# A minibinder against a DUF4440 domain-containing protein

Target sequence: MAAKIIEAIRGLERERFRAMVDGDGQSLDTLLAENVSYVHTNGKRETKRQFIDGIVAGRRRYRQIEVQSQDVLPVGRETCVVTGRALIEMEANNGALLFPIAYTAIHTQADGQWRLIAWQATRCAIE

Starting binder: NRFTRASFEIFRRNVRSYFPGDKVSEDLLEEIETLFDQGGEVSPALQARIDPIADRLFGLMSV

A model of the two together, with the target as the first chain:
């Protein structure tokens, strides 16, 4: 049971990052809880709508999100905590900027539907 | 040591992407590269020149 939850959550993490890179607002709408707390690496907090709108409108464009490490921890049957490191490539004026992050993502589920309820990322060094 | 060659490689890529062809930035990058090629470490004085640039570049991005 835990192994199936862990694999499902890893899959949802991959899908969220893909949707961010592709600007896929419909997938993001499905993956995020309505009351998600999304805290970016620069400390900006966004609601679900603000986060999705920024990506769909092209104000935030990701070229690549490469997960470098990821630990998935089920907590009971309705919560899963993900901690990880990723290398992020985003569009900028003259090209793309690349930098590493460390992050925590929390998923909750109701009736088998897992959704992201919290994201918090911070700047980190490459290890 | 916080500022490693791996961190420098990312920093250099970002500086060149955001400040293409800027002589002051290129001179800084060359100074850092020469230091690492000689087996040195970034001094506090050199770090003080790097940090404002790194902080500005980081402030342009969010995820």
């Amino acid at each position: 049971m835990a192994a199936k939850i862990i694999e499902a959550i890893r899959g949802l993490e991959r899908e969220r990052f893909r949707a961010m890179v592709d600007g896929d607002g419909q997938s993001l709408d499905t993956l995020l809880a309505e009351n998600v707390s999304y805290v970016h690496t620069n400390g900006k907090r966004e609601t679900k709508r603000q986060f999705i709108d920024g990506i769909v409108a092209g104000r935030r464009r990701y070229r690549q999100i490469e997960v470098q490490s990821q630990d998935v921890l089920p907590v009971g049957r309705e919560t899963c905590v993900v901690t990880g490191r990723a290398l992020i490539e985003m569009e900028a004026n003259n090209g793309a900027l690349l930098f590493p992050i460390a992050y925590t993502a929390i998923h909750t589920q109701a009736d088998g539907q897992w959704r992201l309820i919290a994201w918090q990322a911070t700047r980190c060094a490459i290890e | 040591n916080r500022f490693t060659r791996a961190s420098f490689e990312i920093f250099r890529r970002n500086v060149r992407s955001y400040f293409p062809g800027d002589k002051v930035s290129e001179d800084l990058l060359e100074e850092i590269e020469t230091l690492f090629d000689q087996g040195g470490e970034v001094s506090p004085a050199l770090q003080a020149r790097i940090d404002p640039i790194a902080d500005r570049l980081f402030g342009l991005m969010s995820v």

The site on this DUF4440 domain-containing protein was made of strands and their adjoining loops. The binder's helix 1 lay along target residues Asn94 to Leu98 and reached Ile126. The end of its helix 3 and its C-terminal tail met target His40, Thr41, Phe99 and Arg123.

All structures and binding outcomes here were computed, not measured. Every change was made in the binder, and each variant was built on and compared with the baseline, the best design up to that point.

## The flanks of helices 1 and 3

Consider Ser7→Val + Leu57→Gln + Gly59→Pro, which was predicted to worsen binding greatly. The original residues had only grazed the target: Ser7 at Ala125 and Ile126, Leu57 at Leu97, and Gly59 at Asn42. The variant could not be placed reliably. Proline may have distorted helix 3, but no change was isolated, and the starting design remained the baseline.

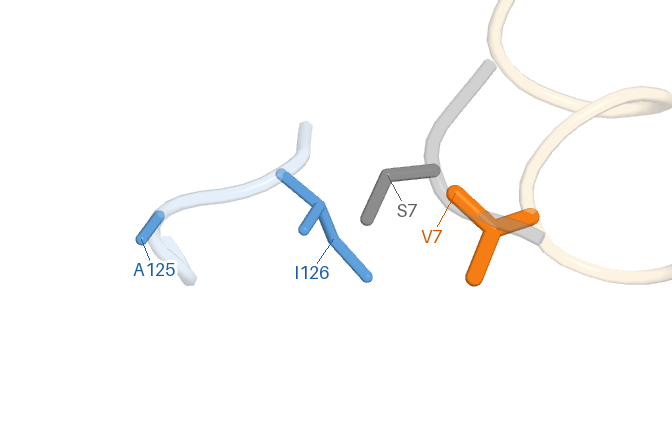
Ser7→Val beside target Ala125 and Ile126, with the old side chain gray, the new one orange and target residues blue. Throughout, dashed lines are the polar contacts of just the one model drawn; the text goes by what most predictions agree on, which may be fewer bonds.

## The C-terminal tail and its neighbors

For Tyr18→Gln + Ser62→Asp, the predicted verdict was favorable. Tyr18 had hydrogen-bonded through its backbone to target Asn94; Gln18 bonded to the Gly95 backbone and lay against Leu97. Asp62 kept serine's contact with target His40, gave up a backbone bond to Tyr62, and added a hydrogen bond to Asn42 and salt bridges to Lys44 and Arg60. A carboxylate plausibly suited this basic patch, though either change could have contributed. Both entered the baseline.

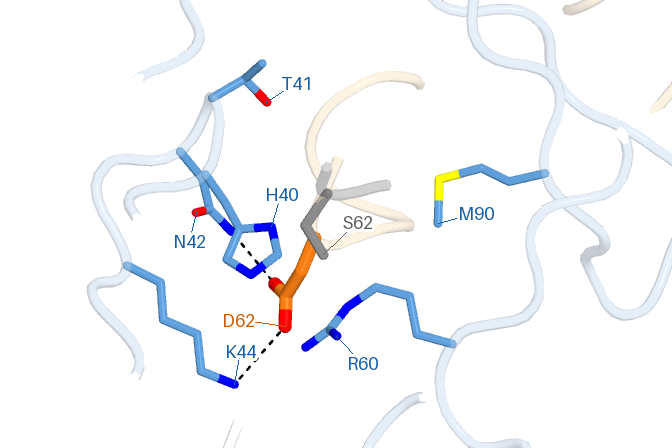
Ser62→Asp among target His40, Asn42, Lys44 and Arg60.

After Phe58→Trp, the binder was expected to bind more tightly. Phenylalanine had rested on target Phe99 and Arg123, and the larger indole also reached Thr41, Pro100 and Ile101. Fuller coverage of this largely nonpolar surface apparently outweighed the loss of binder Arg13's salt bridge to target Glu89. Trp58 was carried forward.

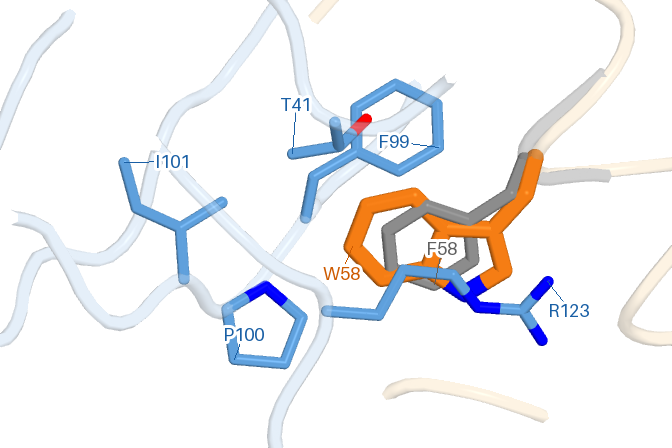
Phe58→Trp with target Thr41, Phe99, Pro100, Ile101 and Arg123.

Modelled engagement of the target by the Trp58→Tyr variant waned sharply. No dependable pose emerged to replace the indole's broad contact. Since phenylalanine had been tolerated, smaller size alone was an unlikely cause; the hydroxyl may have been awkward to bury. Trp58 stayed.

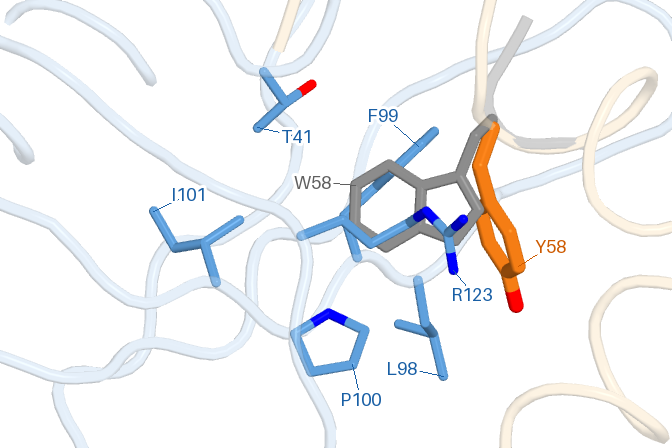
Trp58→Tyr beside target Thr41, Phe99, Pro100 and Arg123.

Once Asp62→Ala was introduced, the predicted interaction weakened greatly. Alanine still touched target His40 and kept a backbone bond to Arg60, but the hydrogen bond to Asn42 and the salt bridges to Lys44 and Arg60 were gone. This single change suggested that the carboxylate itself mattered, and aspartate was retained.

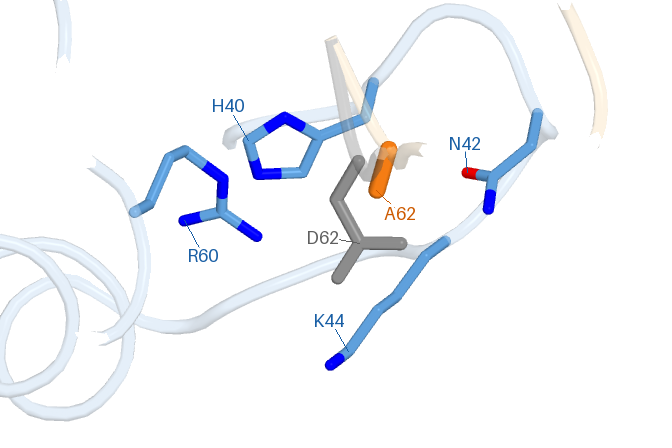
Asp62→Ala with target His40, Asn42, Lys44 and Arg60.

Next came Asn1→Ser + Trp58→Glu, which was computed to bind far worse. Position 1 had no lasting contact either way. Glu58 hydrogen-bonded to target Thr41 and formed a salt bridge with Arg123, but abandoned Phe99, Pro100 and Ile101. The polar contacts probably could not repay the lost nonpolar burial, and neither change was kept.

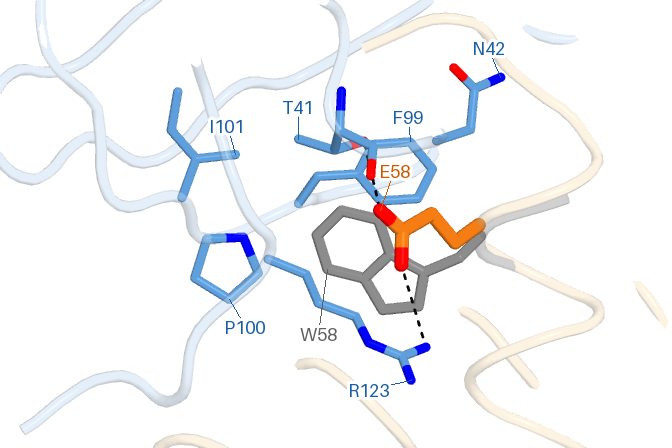
Trp58→Glu near target Thr41, Phe99, Pro100, Ile101 and Arg123.

Looking at Val63→Ser, the computed verdict was strongly unfavorable. The terminal valine had nestled against target Thr41, Ile88, Met90 and Phe99 while its backbone bonded to His40 and Thr41. Serine held none of these contacts, and the binder's Asp55 also lost its salt bridge to target Arg123. The valine side chain seemed to seat the chain end so that its backbone could pair with the target, and it stayed.

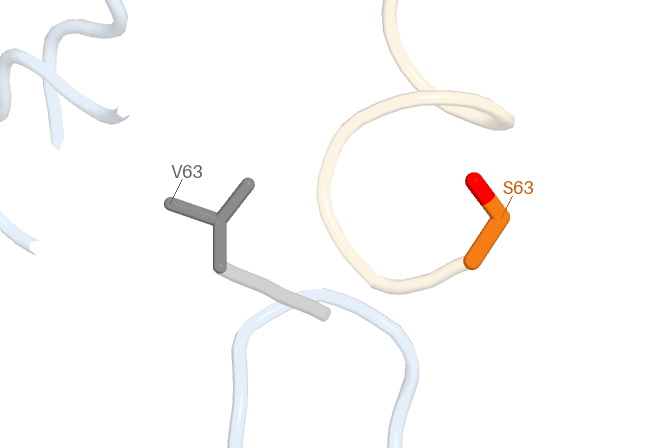
Val63→Ser, with the previous binder overlaid on the new pose and no target residue near enough to draw.

After Val63→Ala, the binder was predicted to bind much more loosely. Alanine lost the same contacts as serine, so polarity alone could not explain the earlier result. The pocket apparently needed more hydrocarbon than a methyl group offered. The baseline kept valine.

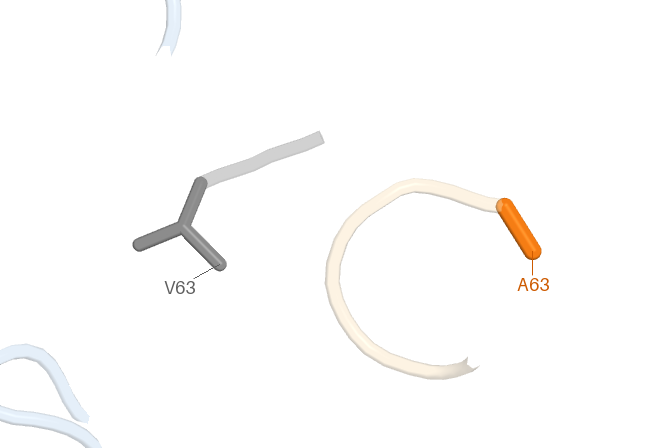
Val63→Ala, with the previous binder overlaid on the new pose and no target residue within drawing range.

## The face of helix 1

Predicted engagement by the Ile10→Pro + Asn14→Arg + Gln18→Phe variant fell steeply, leaving no trustworthy pose. Ile10 had covered target Leu98, Pro100 and Ile126, Asn14 had bonded to the Leu98 backbone, and Gln18 to that of Gly95. A proline within the helix was a plausible culprit, but the changes could not be separated. All were dropped.

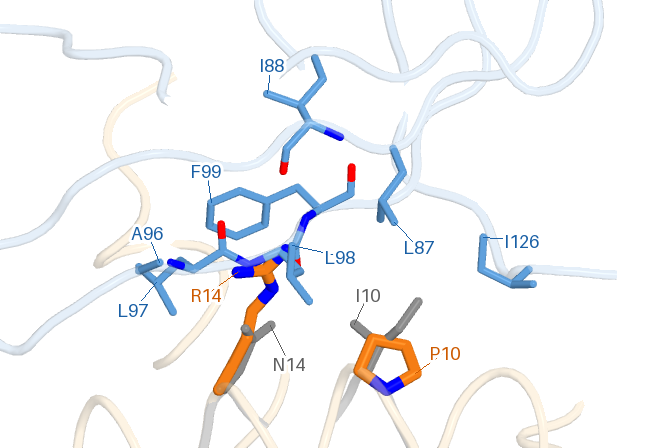
Ile10→Pro + Asn14→Arg, overlaid on the earlier pose, beside target Leu97, Leu98, Phe99 and Ile126.

Once Asn14→Gln was made, the modelled interaction became far weaker. Glutamine still touched target Leu97 and bonded to the Leu98 backbone, but no longer packed against Leu98. Its neighbors suffered too: Ile10 left target Pro100, Arg13 left Leu98, and Ser17 lost its bond to Ala96. The extra methylene may have pushed the helix away from the strand, so the baseline kept asparagine.

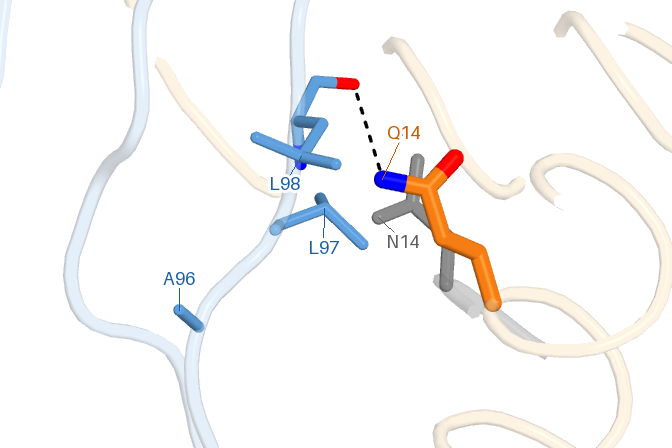
Asn14→Gln against target Ala96, Leu97 and Leu98.

Consider Ala6→Phe + Ile10→Arg, which was expected to worsen binding. Ala6 had brushed target Ile126, whereas phenylalanine found no stable partner. Arg10 kept Leu98 and Pro100 but traded Ile126 for Leu87. Binder Arg13 regained its salt bridge to target Glu89 while losing Leu98. A charged side chain may have suited this nonpolar patch poorly, though the phenylalanine could share responsibility. Neither was adopted.

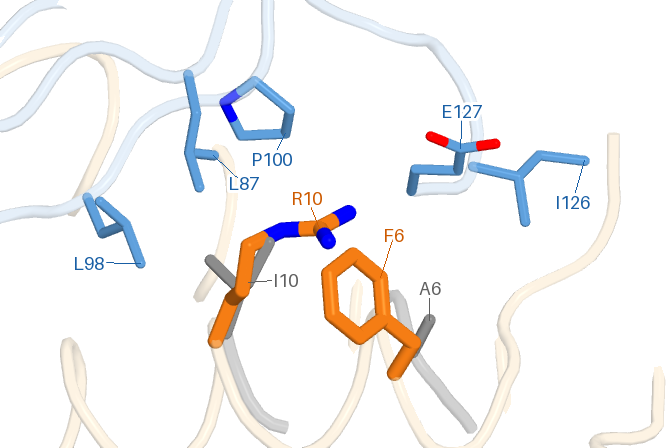
Ala6→Phe + Ile10→Arg with target Leu87, Leu98, Pro100 and Ile126.

For Ser17→Pro, the predicted verdict was heavily unfavorable, and no credible complex was obtained. Serine had hydrogen-bonded to the backbone of target Ala96. Proline removed that hydroxyl and, lacking an amide hydrogen, probably disrupted the helix itself. The baseline was unchanged.

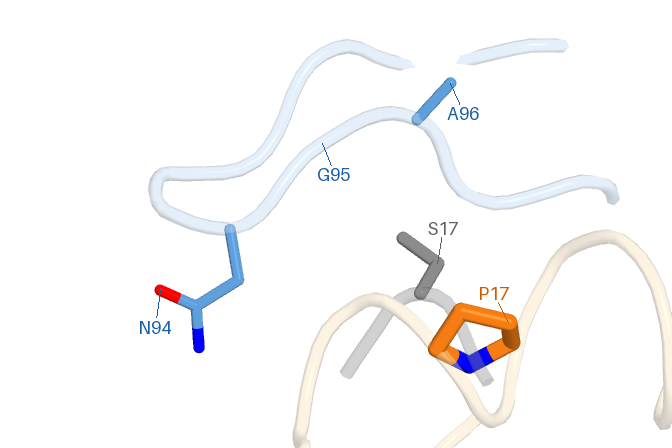
Ser17→Pro, overlaid on the earlier pose, near target Asn94, Gly95 and Ala96.

## Around target Leu97 and Phe99

After Leu57→Arg, the binder was computed to bind far more loosely. Leucine had only skimmed target Leu97 and Phe99, and arginine made no persistent contact. Its neighbor Trp58, however, lost target Thr41, Pro100 and Ile101. Leu57 may therefore have supported the local structure that presented the indole, and it was retained.

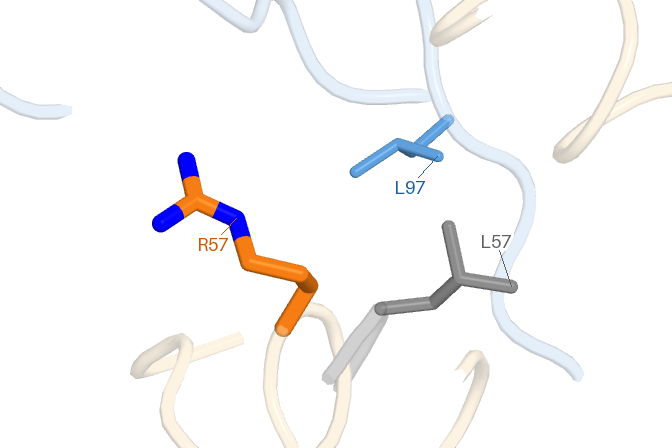
Leu57→Arg beside target Leu97.

Predicted engagement of the target by the Ser17→Ile variant intensified. Isoleucine gave up the hydrogen bond to the target's Ala96 backbone and packed against Asn94, Gly95 and Leu97. Binder Arg13 took over the Ala96 bond and recovered its salt bridge to Glu89, although Gln18 lost Gly95 and Leu97. Serine's hydroxyl thus seemed dispensable, which fitted the idea that proline had harmed the backbone. Ile17 joined the baseline.

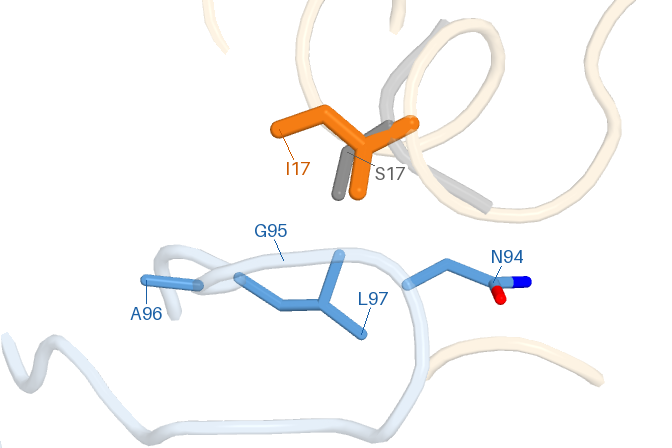
Ser17→Ile with target Asn94, Gly95, Ala96 and Leu97.

Once Asn1→Tyr + Ile17→Leu + Leu57→Phe was introduced, the computed interaction weakened markedly. Tyr1 gained a contact with target Ala125, and Phe57, like leucine, scarcely reached Phe99. Leu17 only skimmed the Asn94 to Leu97 stretch where isoleucine had packed, and binder Gln18 lost its backbone bond to Asn94. Branching close to the backbone may have fitted better at position 17, but that change was not isolated. None was kept.

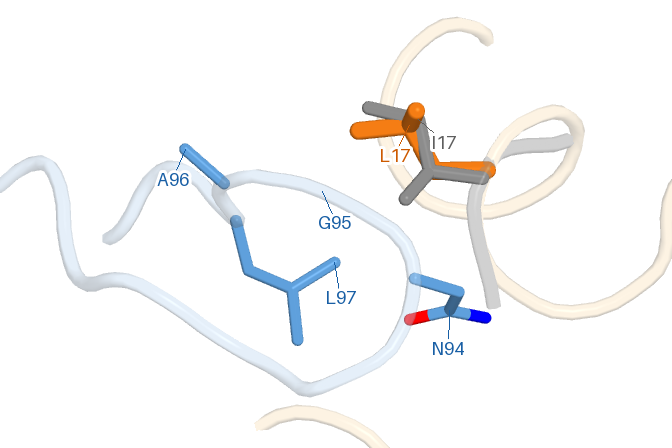
Ile17→Leu beside target Asn94, Gly95, Ala96 and Leu97.

Consider Phe3→Tyr + Gln47→Met + Met61→Val, which was predicted to improve binding. Positions 3 and 47 made no sustained target contact before or after, and Val61 lay against target Met90, Ala92 and Phe99 just as methionine had. Binder Asp62 escaped a close approach to the like-charged target Glu46 but lost its backbone bond to Arg60, while Ile17 lost Asn94. These contacts did not clearly explain the gain, and no single change could be credited. All three were carried forward.

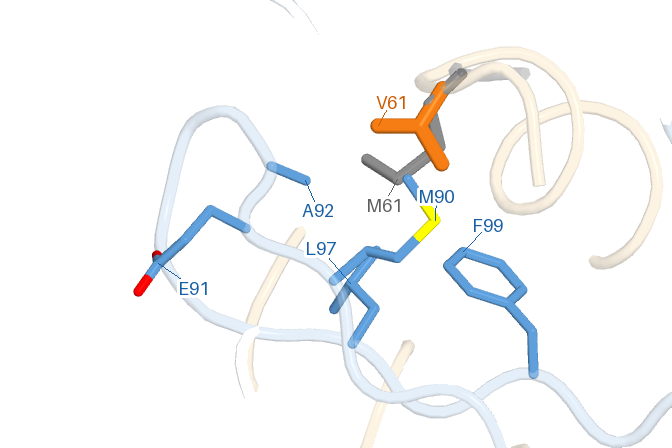
Met61→Val with target Met90, Ala92, Leu97 and Phe99.

## The whole interface

That last variant was the best overall and was predicted to bind far better than the starting design, with a confidently modelled interface. It carried Phe3→Tyr + Ser17→Ile + Tyr18→Gln + Gln47→Met + Phe58→Trp + Met61→Val + Ser62→Asp.

Final binder: NRYTRASFEIFRRNVRIQFPGDKVSEDLLEEIETLFDQGGEVSPALMARIDPIADRLWGLVDV

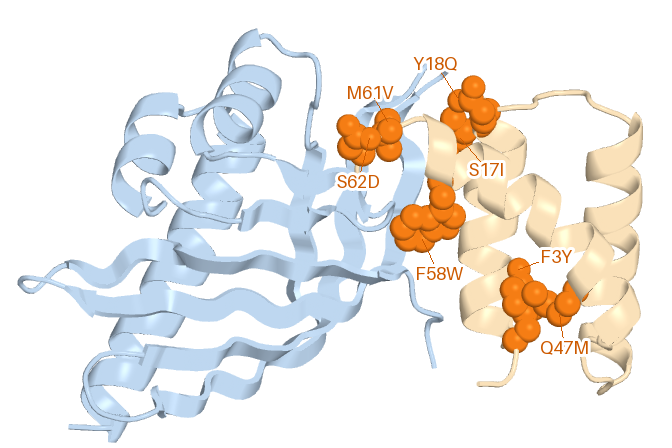
The final complex, with the target pale blue, the binder pale orange and side chains that differ from the start as orange spheres.

At the binder's C-terminal end, the predictions favored tryptophan at 58 over target Phe99, Pro100 and Ile101, aspartate at 62 facing Asn42 and Lys44, and valine at 63 against Ile88 and Met90, with its backbone bonded to His40 and Thr41. Leucine was preferred at 57, and either valine or methionine covered target Met90 and Ala92 from position 61.

Along helix 1, they favored the short amide of Asn14 on the target's Leu98 backbone, flanked by nonpolar side chains: Ile17 against Gly95 and Leu97 and, on less direct evidence, Ile10 against Leu98, Pro100 and Ile126.

They disfavored helical prolines, a longer amide at 14, arginine at 57, tyrosine or glutamate at 58, removal of the charge at 62 and a smaller residue at 63. Added salt bridges did not compensate in the variants that lost nonpolar packing at 58 or 63, so the predictions favored securing that packing first.